The target is a DUF6883 domain-containing protein from Gammaproteobacteria.

Target sequence: MVANAGKTAGKAESSIPDKLSGPTENWKKYTHAETVAQTSATGRLVNADKAVIDPSKITSYALNPEHPKGGDKARVFQSALGYNQSNAADLIAKVQAGAKTSPVKMGSSDKFGQRMTIDMTITGPNGKTAIVRTGWIYDVGSTTPRLTTIYVNK

Starting nanobody, numbered sequentially along the chain: QVQLQESGGGLVQAGGSLRLSCAASGTTSKIDYMGWYRQAPGKERELVAGIYSSGVTNYADSVKGRFTISRDNAKNTVYLQMNSLKPEDTAVYYCAVEVARGGNYFGEYPYWGQGTQVTVSS

Computed backbone of the complex, before any changes:
Amino acid sequence: MVANAGKTAGKAESSIPDKLSGPTENWKKYTHAETVAQTSATGRLVNADKAVIDPSKITSYALNPEHPKGGDKARVFQSALGYNQSNAADLIAKVQAGAKTSPVKMGSSDKFGQRMTIDMTITGPNGKTAIVRTGWIYDVGSTTPRLTTIYVNK
Amino acid sequence: QVQLQESGGGLVQAGGSLRLSCAASGTTSKIDYMGWYRQAPGKERELVAGIYSSGVTNYADSVKGRFTISRDNAKNTVYLQMNSLKPEDTAVYYCAVEVARGGNYFGEYPYWGQGTQVTVSS
Repeated sequence: MVANAGKTAGKAESSIPDKLSGPTENWKKYTHAETVAQTSATGRLVNADKAVIDPSKITSYALNPEHPKGGDKARVFQSALGYNQSNAADLIAKVQAGAKTSPVKMGSSDKFGQRMTIDMTITGPNGKTAIVRTGWIYDVGSTTPRLTTIYVNK
Repeated sequence: QVQLQESGGGLVQAGGSLRLSCAASGTTSKIDYMGWYRQAPGKERELVAGIYSSGVTNYADSVKGRFTISRDNAKNTVYLQMNSLKPEDTAVYYCAVEVARGGNYFGEYPYWGQGTQVTVSS
């Protein structure tokens, strides 16, 4: 078994045309490898509408100034964009929307899955704009991405 | 440094149920994401279900409606309730955890269990 991103990317280029050749039959459900390849080929996060986003990564970590490991990132969210725990819902909504629309950069692939980043230009409640970097993974065998990390990329 | 103790595997007839458990120890760091993966002979390992400390879940399509993942944050233990088992669920089931990391870190799952065999006979 080879978990090589190069082989996965090669397969993606050959599998997409099936959607263009036939109007009538259901196209087969994509595999993990096909999903990864399609995301790489299009630069868009396949199944972004089904992405698993735990809001507590934003409310309890990224925007929590008392968090032992993430407190500095919370302070950057406040200073750069004006986010804190009281207005976290706005950030969550923008991350959900950005996952559907923003370009994907492919990251490492390993036995855990395919990692990716999406940089989102966000205008915060304070009227300032910054790039928010989000990390994502397709877990091995999965076609649904999940959020792994989020921070202001300064 | 994190140790994972899986239990609950075994032989069961199709249509039956099993409950897997995995206890994590050896860390004072918060465990962010816990998950179950499986590998059948001749197949690649695949996600079965995962759960964040908040209770938000992620399921493979093949197990939705049949399997339920849950966790006890006080015990750092994740569970997988497997109902309506089918022969195609036969696999070694692995527990995996992601320990929370600071800042900008994009880490792998740092820790895997040794696996527990689940065999579903027809």

All structures and binding effects described here are computed and would need confirming by experiment.

The first step makes the binder swaps Asp32Met, Tyr33Thr, Tyr52Trp and Asn104Leu. On the target, Asp32 pairs with Lys57 near the like-charged Asp54, Tyr33 rests on Arg146, and Asn104 grazes Lys73. Tyr52 lies against the target's Asp54 and Lys57 and hydrogen-bonds to its Leu147 backbone. The swaps are predicted to destabilize the complex greatly. No reliable pose emerges, perhaps because a salt bridge and snug aromatic contacts are disturbed together.

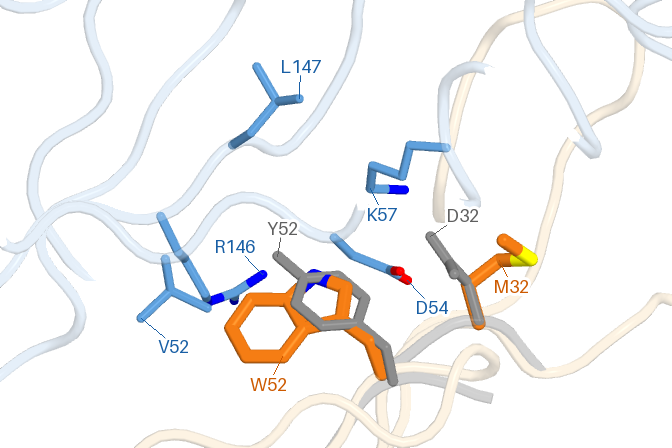
Tyr52Trp and Asp32Met on the earlier pose near target Asp54, Lys57 and Arg146, with old side chains gray, new ones orange and target residues blue. Here and below, any dashes link polar atoms that lie close in one sampled model; the text goes by what most predictions agree on, which may be fewer bonds.

Again from the starting design, Tyr33Gly and Tyr52Phe are combined with Tyr105Asp and Phe106Tyr in CDR3, where Tyr105 brushes the target's Thr149 and Phe106 meets its Tyr151. Strong destabilization is predicted. The binder cannot be placed with confidence, but glycine offers Arg146 no ring, and phenylalanine lacks the hydroxyl that probably reaches Leu147.

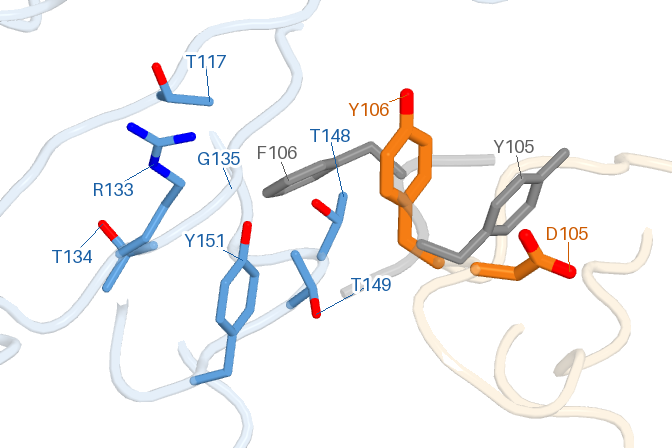
Phe106Tyr and Tyr105Asp on the earlier pose, near target Thr117, Thr149 and Tyr151.

Val56Ile and Tyr105Phe alter the binder's packing on target Asp54 and its light touch on Thr149. The pair is predicted to destabilize the complex. The pose is uncertain, and the contacts do not explain why such conservative swaps should matter.

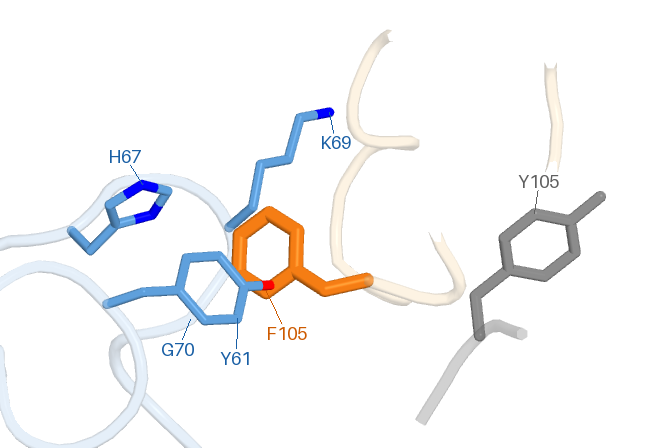
Tyr105Phe on the earlier pose, near target Tyr61, His67 and Lys69.

Next come Ser54Val and Arg101Lys. The binder's Ser54 hydrogen-bonds to the target's Asp54, while Arg101 only skims its Tyr61. The prediction is a much less stable complex. Without a dependable pose the cause is open, although valine cannot donate a side-chain hydrogen bond to a carboxylate.

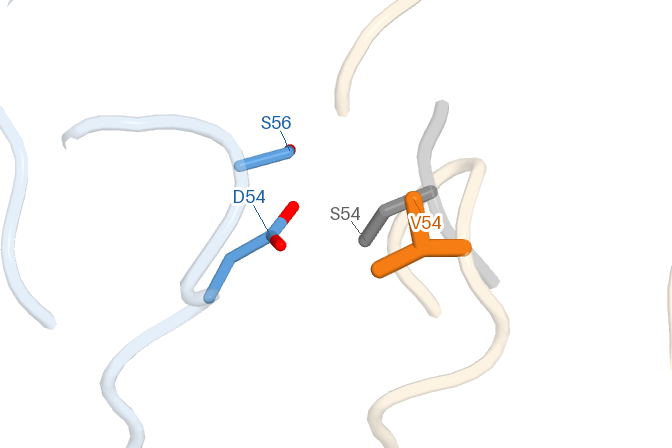
Ser54Val beside target Asp54 and Ser56.

Tyr109Arg and Pro110Ser change a CDR3 tyrosine that leans on the target's Phe112 and a proline with no lasting contact. Together they are predicted to stabilize the complex, giving a new best design so far. The pose shifts, Ser110 hydrogen-bonds to target Arg115, and the binder's Arg101, Gly103 and Tyr105 gain backbone hydrogen bonds to target Lys73. Removing proline may let the loop resettle, outweighing Arg109's approach to the like-charged target Lys69.

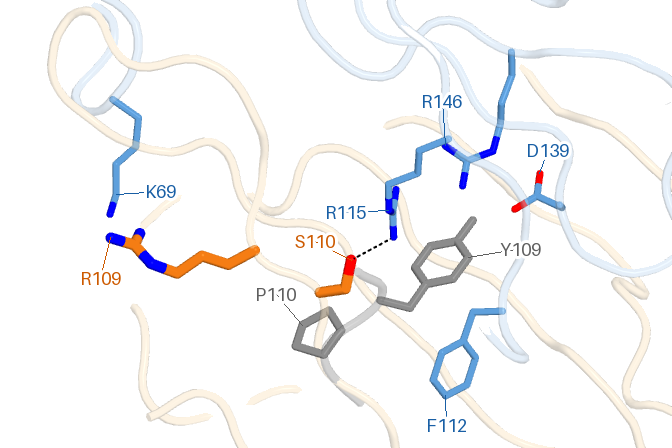
Pro110Ser and Tyr109Arg with target Lys69, Phe112, Arg115, Asp139 and Arg146.

On this new background come Tyr33Phe and Phe106Trp. Tyr33 now hydrogen-bonds to target Arg146 as well as resting on it, and Phe106 covers a target patch including Thr117, Gly135, Thr149 and Tyr151. This step is predicted to destabilize the complex markedly. Phe33 keeps only the packing, and Trp106 merely grazes target Tyr61 and Thr149. The binder also loses Gly103's bond to Lys73 and Glu108's salt bridge to Arg115, suggesting that the larger ring fits poorly and displaces the loop.

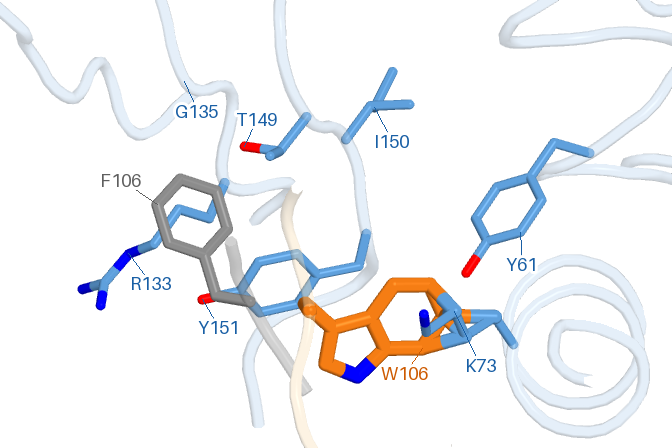
Phe106Trp with target Tyr61, Gly135, Thr149 and Tyr151.

The following step combines Tyr52Gln, Asn104Phe, Tyr105Leu and Glu108Asp. Tyr52 holds the target's Asp54, Lys57 and Leu147, Asn104 meets its Val76 and Tyr151, Tyr105 bonds through the backbone to its Lys73, and Glu108 pairs with its Arg115. A large loss of stability is predicted. No trustworthy pose results; glutamine may be a poor substitute for the ring, and the shorter aspartate may fall short of Arg115.

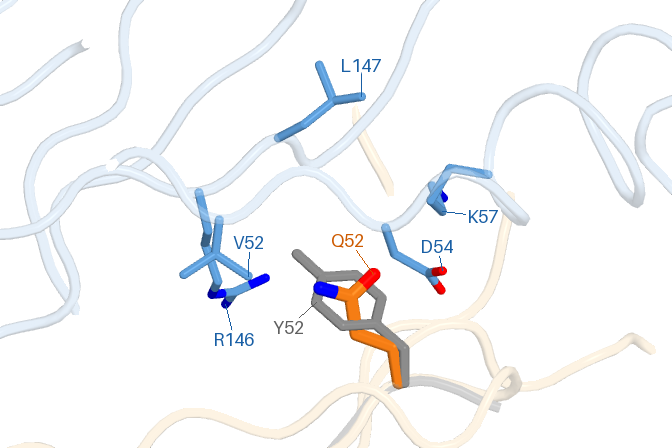
Tyr52Gln on the earlier pose, near target Asp54, Lys57 and Leu147.

Ser29Ala, Tyr33Trp, Gly103Leu and Ser110Leu replace binder residues touching the target's Lys69, Arg146, Lys73 and Arg115, respectively, all but the first through hydrogen bonds. They are predicted to leave the complex far less stable. The pose is unresolved, though lost hydroxyls and added bulk at a loop glycine are plausible causes.

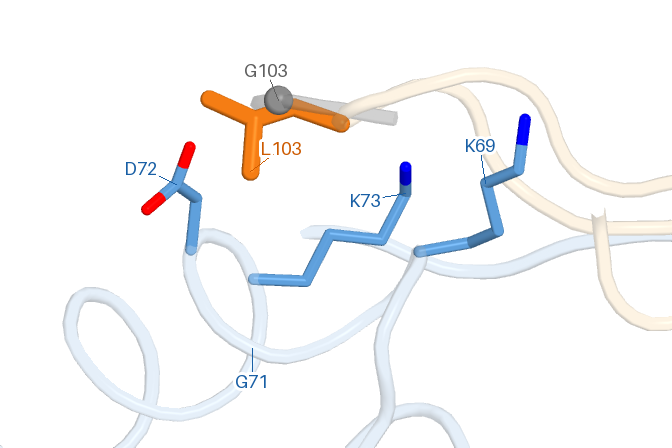
Gly103Leu on the earlier pose, near target Lys69, Asp72 and Lys73.

Another step brings Lys30Thr, Ala100Leu, Asn104Pro and Tyr111Lys. The binder's Lys30 and Tyr111 have no steady partners, Ala100 sits on target Tyr61, and Asn104 on target Val76 and Tyr151. The set is predicted to stabilize the complex and is carried forward. Pro104 lies against Tyr151 and forms a backbone hydrogen bond with it, Leu100 stays on Tyr61, and Thr30 and Lys111 lightly touch target His67 and Phe112. The hydrogen bond to Arg146 passes from Tyr33 to Tyr52, and the binder's Arg45 leaves target Val140 and the like-charged target Lys111. Proline may stiffen the loop in a useful shape, but no swap can be credited alone.

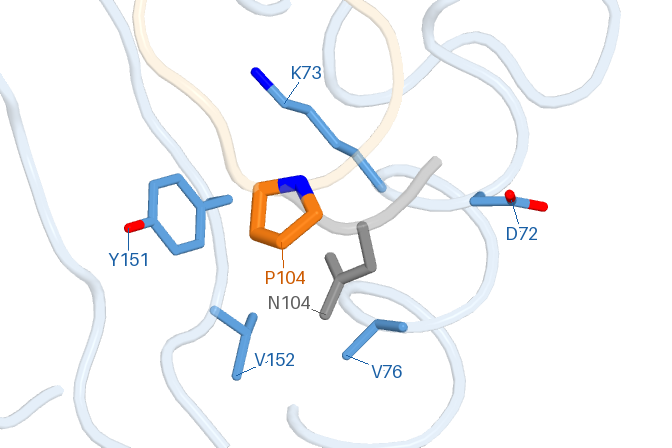
Asn104Pro with target Lys73, Val76 and Tyr151.

From there, Thr30Ile, Ser54Arg, Val56Asp and Arg109His are tested. Thr30 skims the target's His67, Ser54 and Val56 both engage its Asp54, and Arg109 now lies on its Phe112. Severe destabilization is predicted. No pose is convincing; Asp56 would put an acid beside an acid, and arginine may be too long for the serine's place.

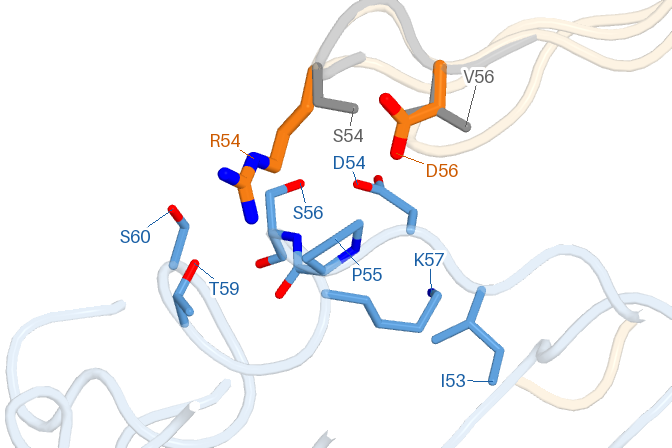
Ser54Arg and Val56Asp on the earlier pose, near target Asp54, Ser56 and Lys57.

Ser29Asp and Tyr105Gly replace binder residues that make only glancing contact, with target Lys69 and Thr149 respectively. The complex is predicted to be stabilized, and this becomes the best design so far. Asp29 forms a salt bridge with Lys69, and Gly105 a backbone hydrogen bond with Thr149. The acid complements the lysine, while shedding an underused ring probably lets the backbone approach the target's strand.

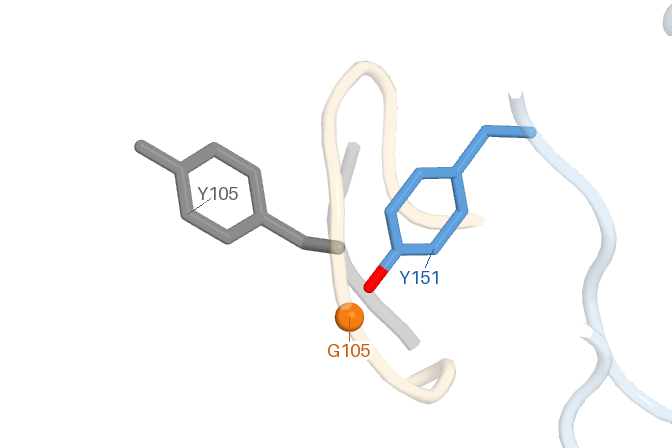
Tyr105Gly beside target Tyr151.

Against that design come Asp29Tyr, Pro104Asn, Gly105Tyr and Arg109Glu. The first three positions hold target Lys69, Tyr151 and Thr149, while Arg109 lies on target Phe112 and pairs with Asp139, close to the like-charged Arg146. The swaps are predicted to destabilize the complex substantially. Tyr29 rests on Lys69 without a salt bridge, Asn104 and Tyr105 barely reach the strand, and Glu109 finds no stable partner. Ser110 gains contact with Phe112, apparently too little to offset the lost charge pairs and backbone bond.

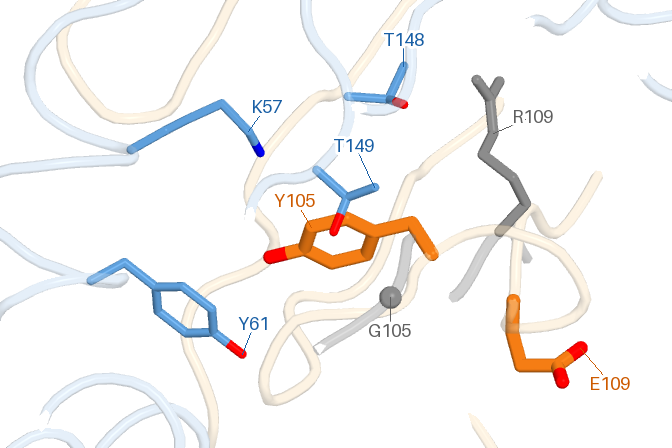
Arg109Glu and Gly105Tyr, with the old binder laid onto the new pose, near target Lys57, Tyr61, Thr148 and Thr149.

Tyr52Phe is next joined by Glu98Tyr, Leu100Phe and Ser110Phe. Tyr52 hydrogen-bonds to target Arg146 and Leu147, Glu98 pairs with Arg146, Leu100 covers target Tyr61, and Ser110 brushes target Phe112. The predicted complex is much less stable. The binder shifts, with Phe52, Tyr98 and Phe100 gathering around Phe112 and Phe110 left without a steady contact. Glu108 gains a salt bridge to target Arg115, but Asp29 loses Lys69, and the framework's Tyr37 and Leu47 lose their packing on target Val140 and Asp139. Extra aromatic surface seems unable to replace the polar bonds that orient the binder.

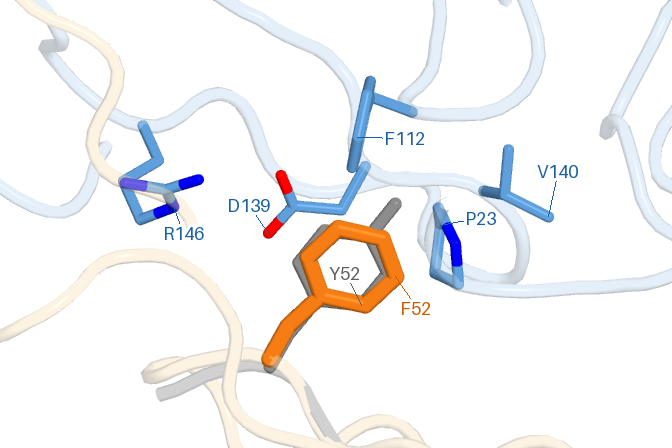
Tyr52Phe, with the old binder laid onto the new pose, near target Phe112, Asp139, Val140 and Arg146.

Ser54Glu and Phe106Leu alter the binder's hydrogen bond to target Asp54 and the ring lying across target Arg115, Thr117, Gly135 and Thr148. They are predicted to destabilize the complex sharply. No pose is secure, but glutamate would be expected to repel Asp54, and leucine lacks a flat face to lay over the strands.

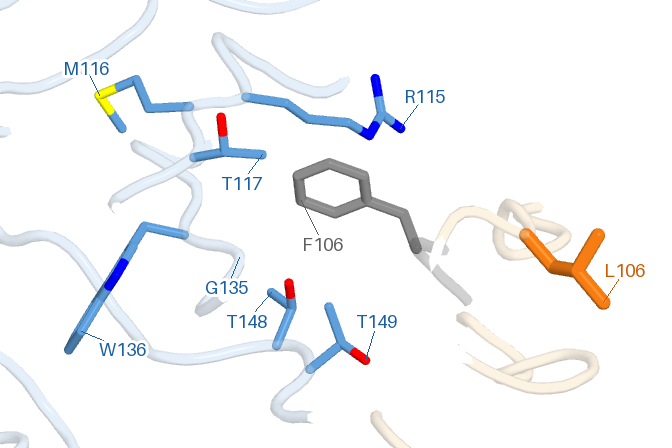
Phe106Leu on the earlier pose, near target Arg115, Thr117, Gly135 and Thr148.

Phe106Gln changes the same ring, accompanied by Gly107Asp at a binder position with no regular contact. Destabilization of the complex is predicted. Asp107 nestles against target Tyr61 and Thr149 and hydrogen-bonds to both, whereas Gln106 only grazes Thr149 and Tyr151. The new bonds probably fail to repay the lost aromatic packing.

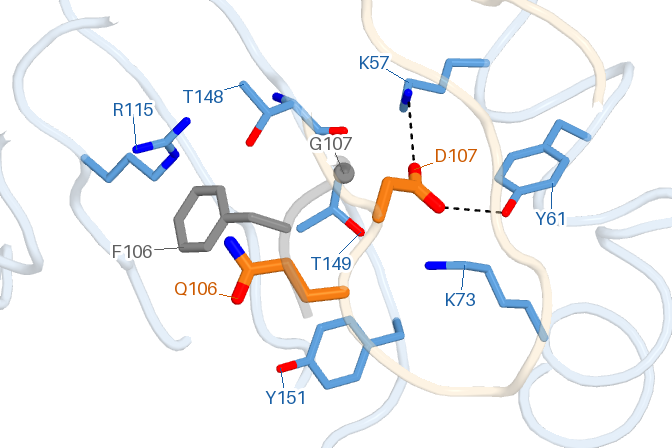
Phe106Gln and Gly107Asp with target Tyr61, Arg115, Thr149 and Tyr151.

A further step makes Tyr33Thr, Glu98Ser, Pro104Ser and Lys111Tyr. Tyr33 and Glu98 both engage the target's Arg146, Pro104 rests on its Tyr151, and the binder's Lys111 skims its Phe112. The complex is predicted to be heavily destabilized. The binder has no credible placement, possibly because Arg146 loses both its aromatic neighbor and its counter-charge.

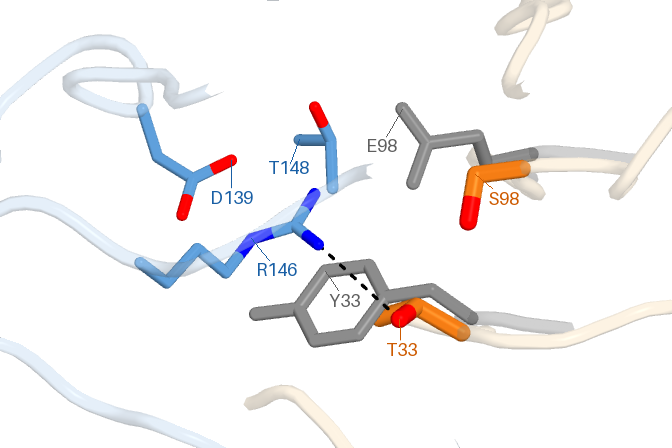
Tyr33Thr and Glu98Ser with target Asp139, Arg146 and Thr148.

Tyr33Arg and Phe106Gln replace the binder's rings on target Arg146 and on the patch around target Gly135. This pair is predicted to destabilize the complex. Arg33 forms a salt bridge with target Asp139 but lies against the like-charged Arg146, and Gln106 scarcely touches target Lys73 and Thr149. Glu108 gains target Lys57 and Thr148, and Ser110 gains Phe112, while Ala96, Pro104 and Gly105 lose Phe112, Tyr151 and Thr149, respectively. The loop seems to slip without its phenylalanine.

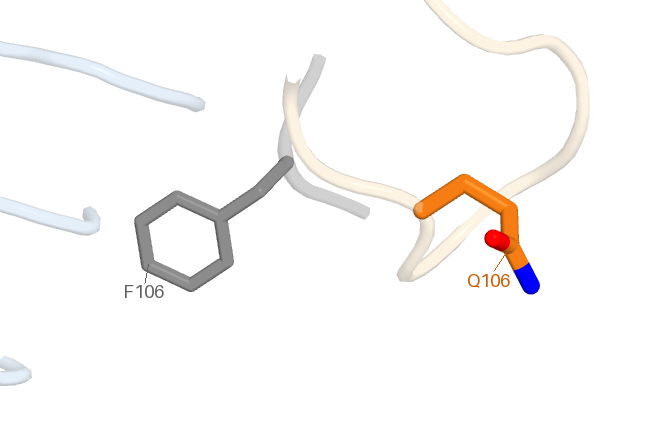
Phe106Gln, with the old binder laid onto the new pose and no target residue close enough to be drawn.

The best design overall carries Ser29Asp, Lys30Thr, Ala100Leu, Asn104Pro, Tyr105Gly, Tyr109Arg, Pro110Ser and Tyr111Lys. Its interface is modelled with confidence, and it is predicted to form a far more stable complex than the starting nanobody.

Final sequence: QVQLQESGGGLVQAGGSLRLSCAASGTTDTIDYMGWYRQAPGKERELVAGIYSSGVTNYADSVKGRFTISRDNAKNTVYLQMNSLKPEDTAVYYCAVEVLRGGPGFGERSKWGQGTQVTVSS

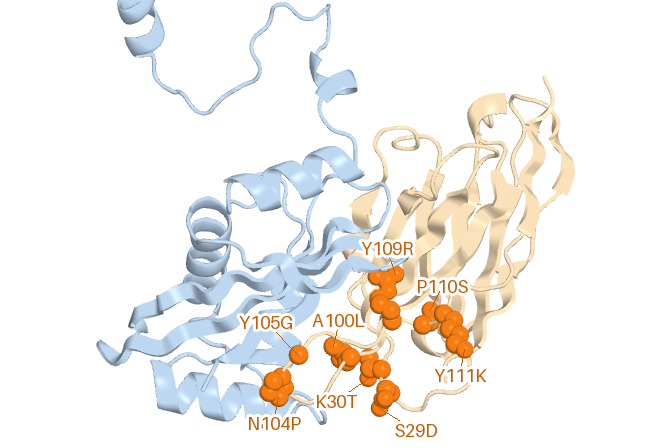
The whole final complex, with the target pale blue, the binder pale orange and side chains that differ from the start as orange spheres.

The predictions favor a binder that answers this target's charges individually: acids at binder positions 29, 32 and 98 for target Lys69, Lys57 and Arg146, and arginine at 109 for target Asp139 and Phe112. They favor tyrosine at 33 and 52 around Arg146, with a small hydrogen-bond donor at 54 and valine at 56 beside target Asp54. In CDR3, leucine at 100 meets target Tyr61, proline at 104 and glycine at 105 fit against target Tyr151 and Thr149, and phenylalanine at 106 covers the patch around target Gly135. The framework's Tyr37, Leu47 and Trp112, never varied, add contacts with target Asp139, Val140 and Phe112.

The predictions disfavor acids facing target Asp54, the loss of partners for Arg146, and every replacement tried at binder positions 33, 52, 54 and 106. Because the swaps always came in groups, these preferences remain inferences about combinations.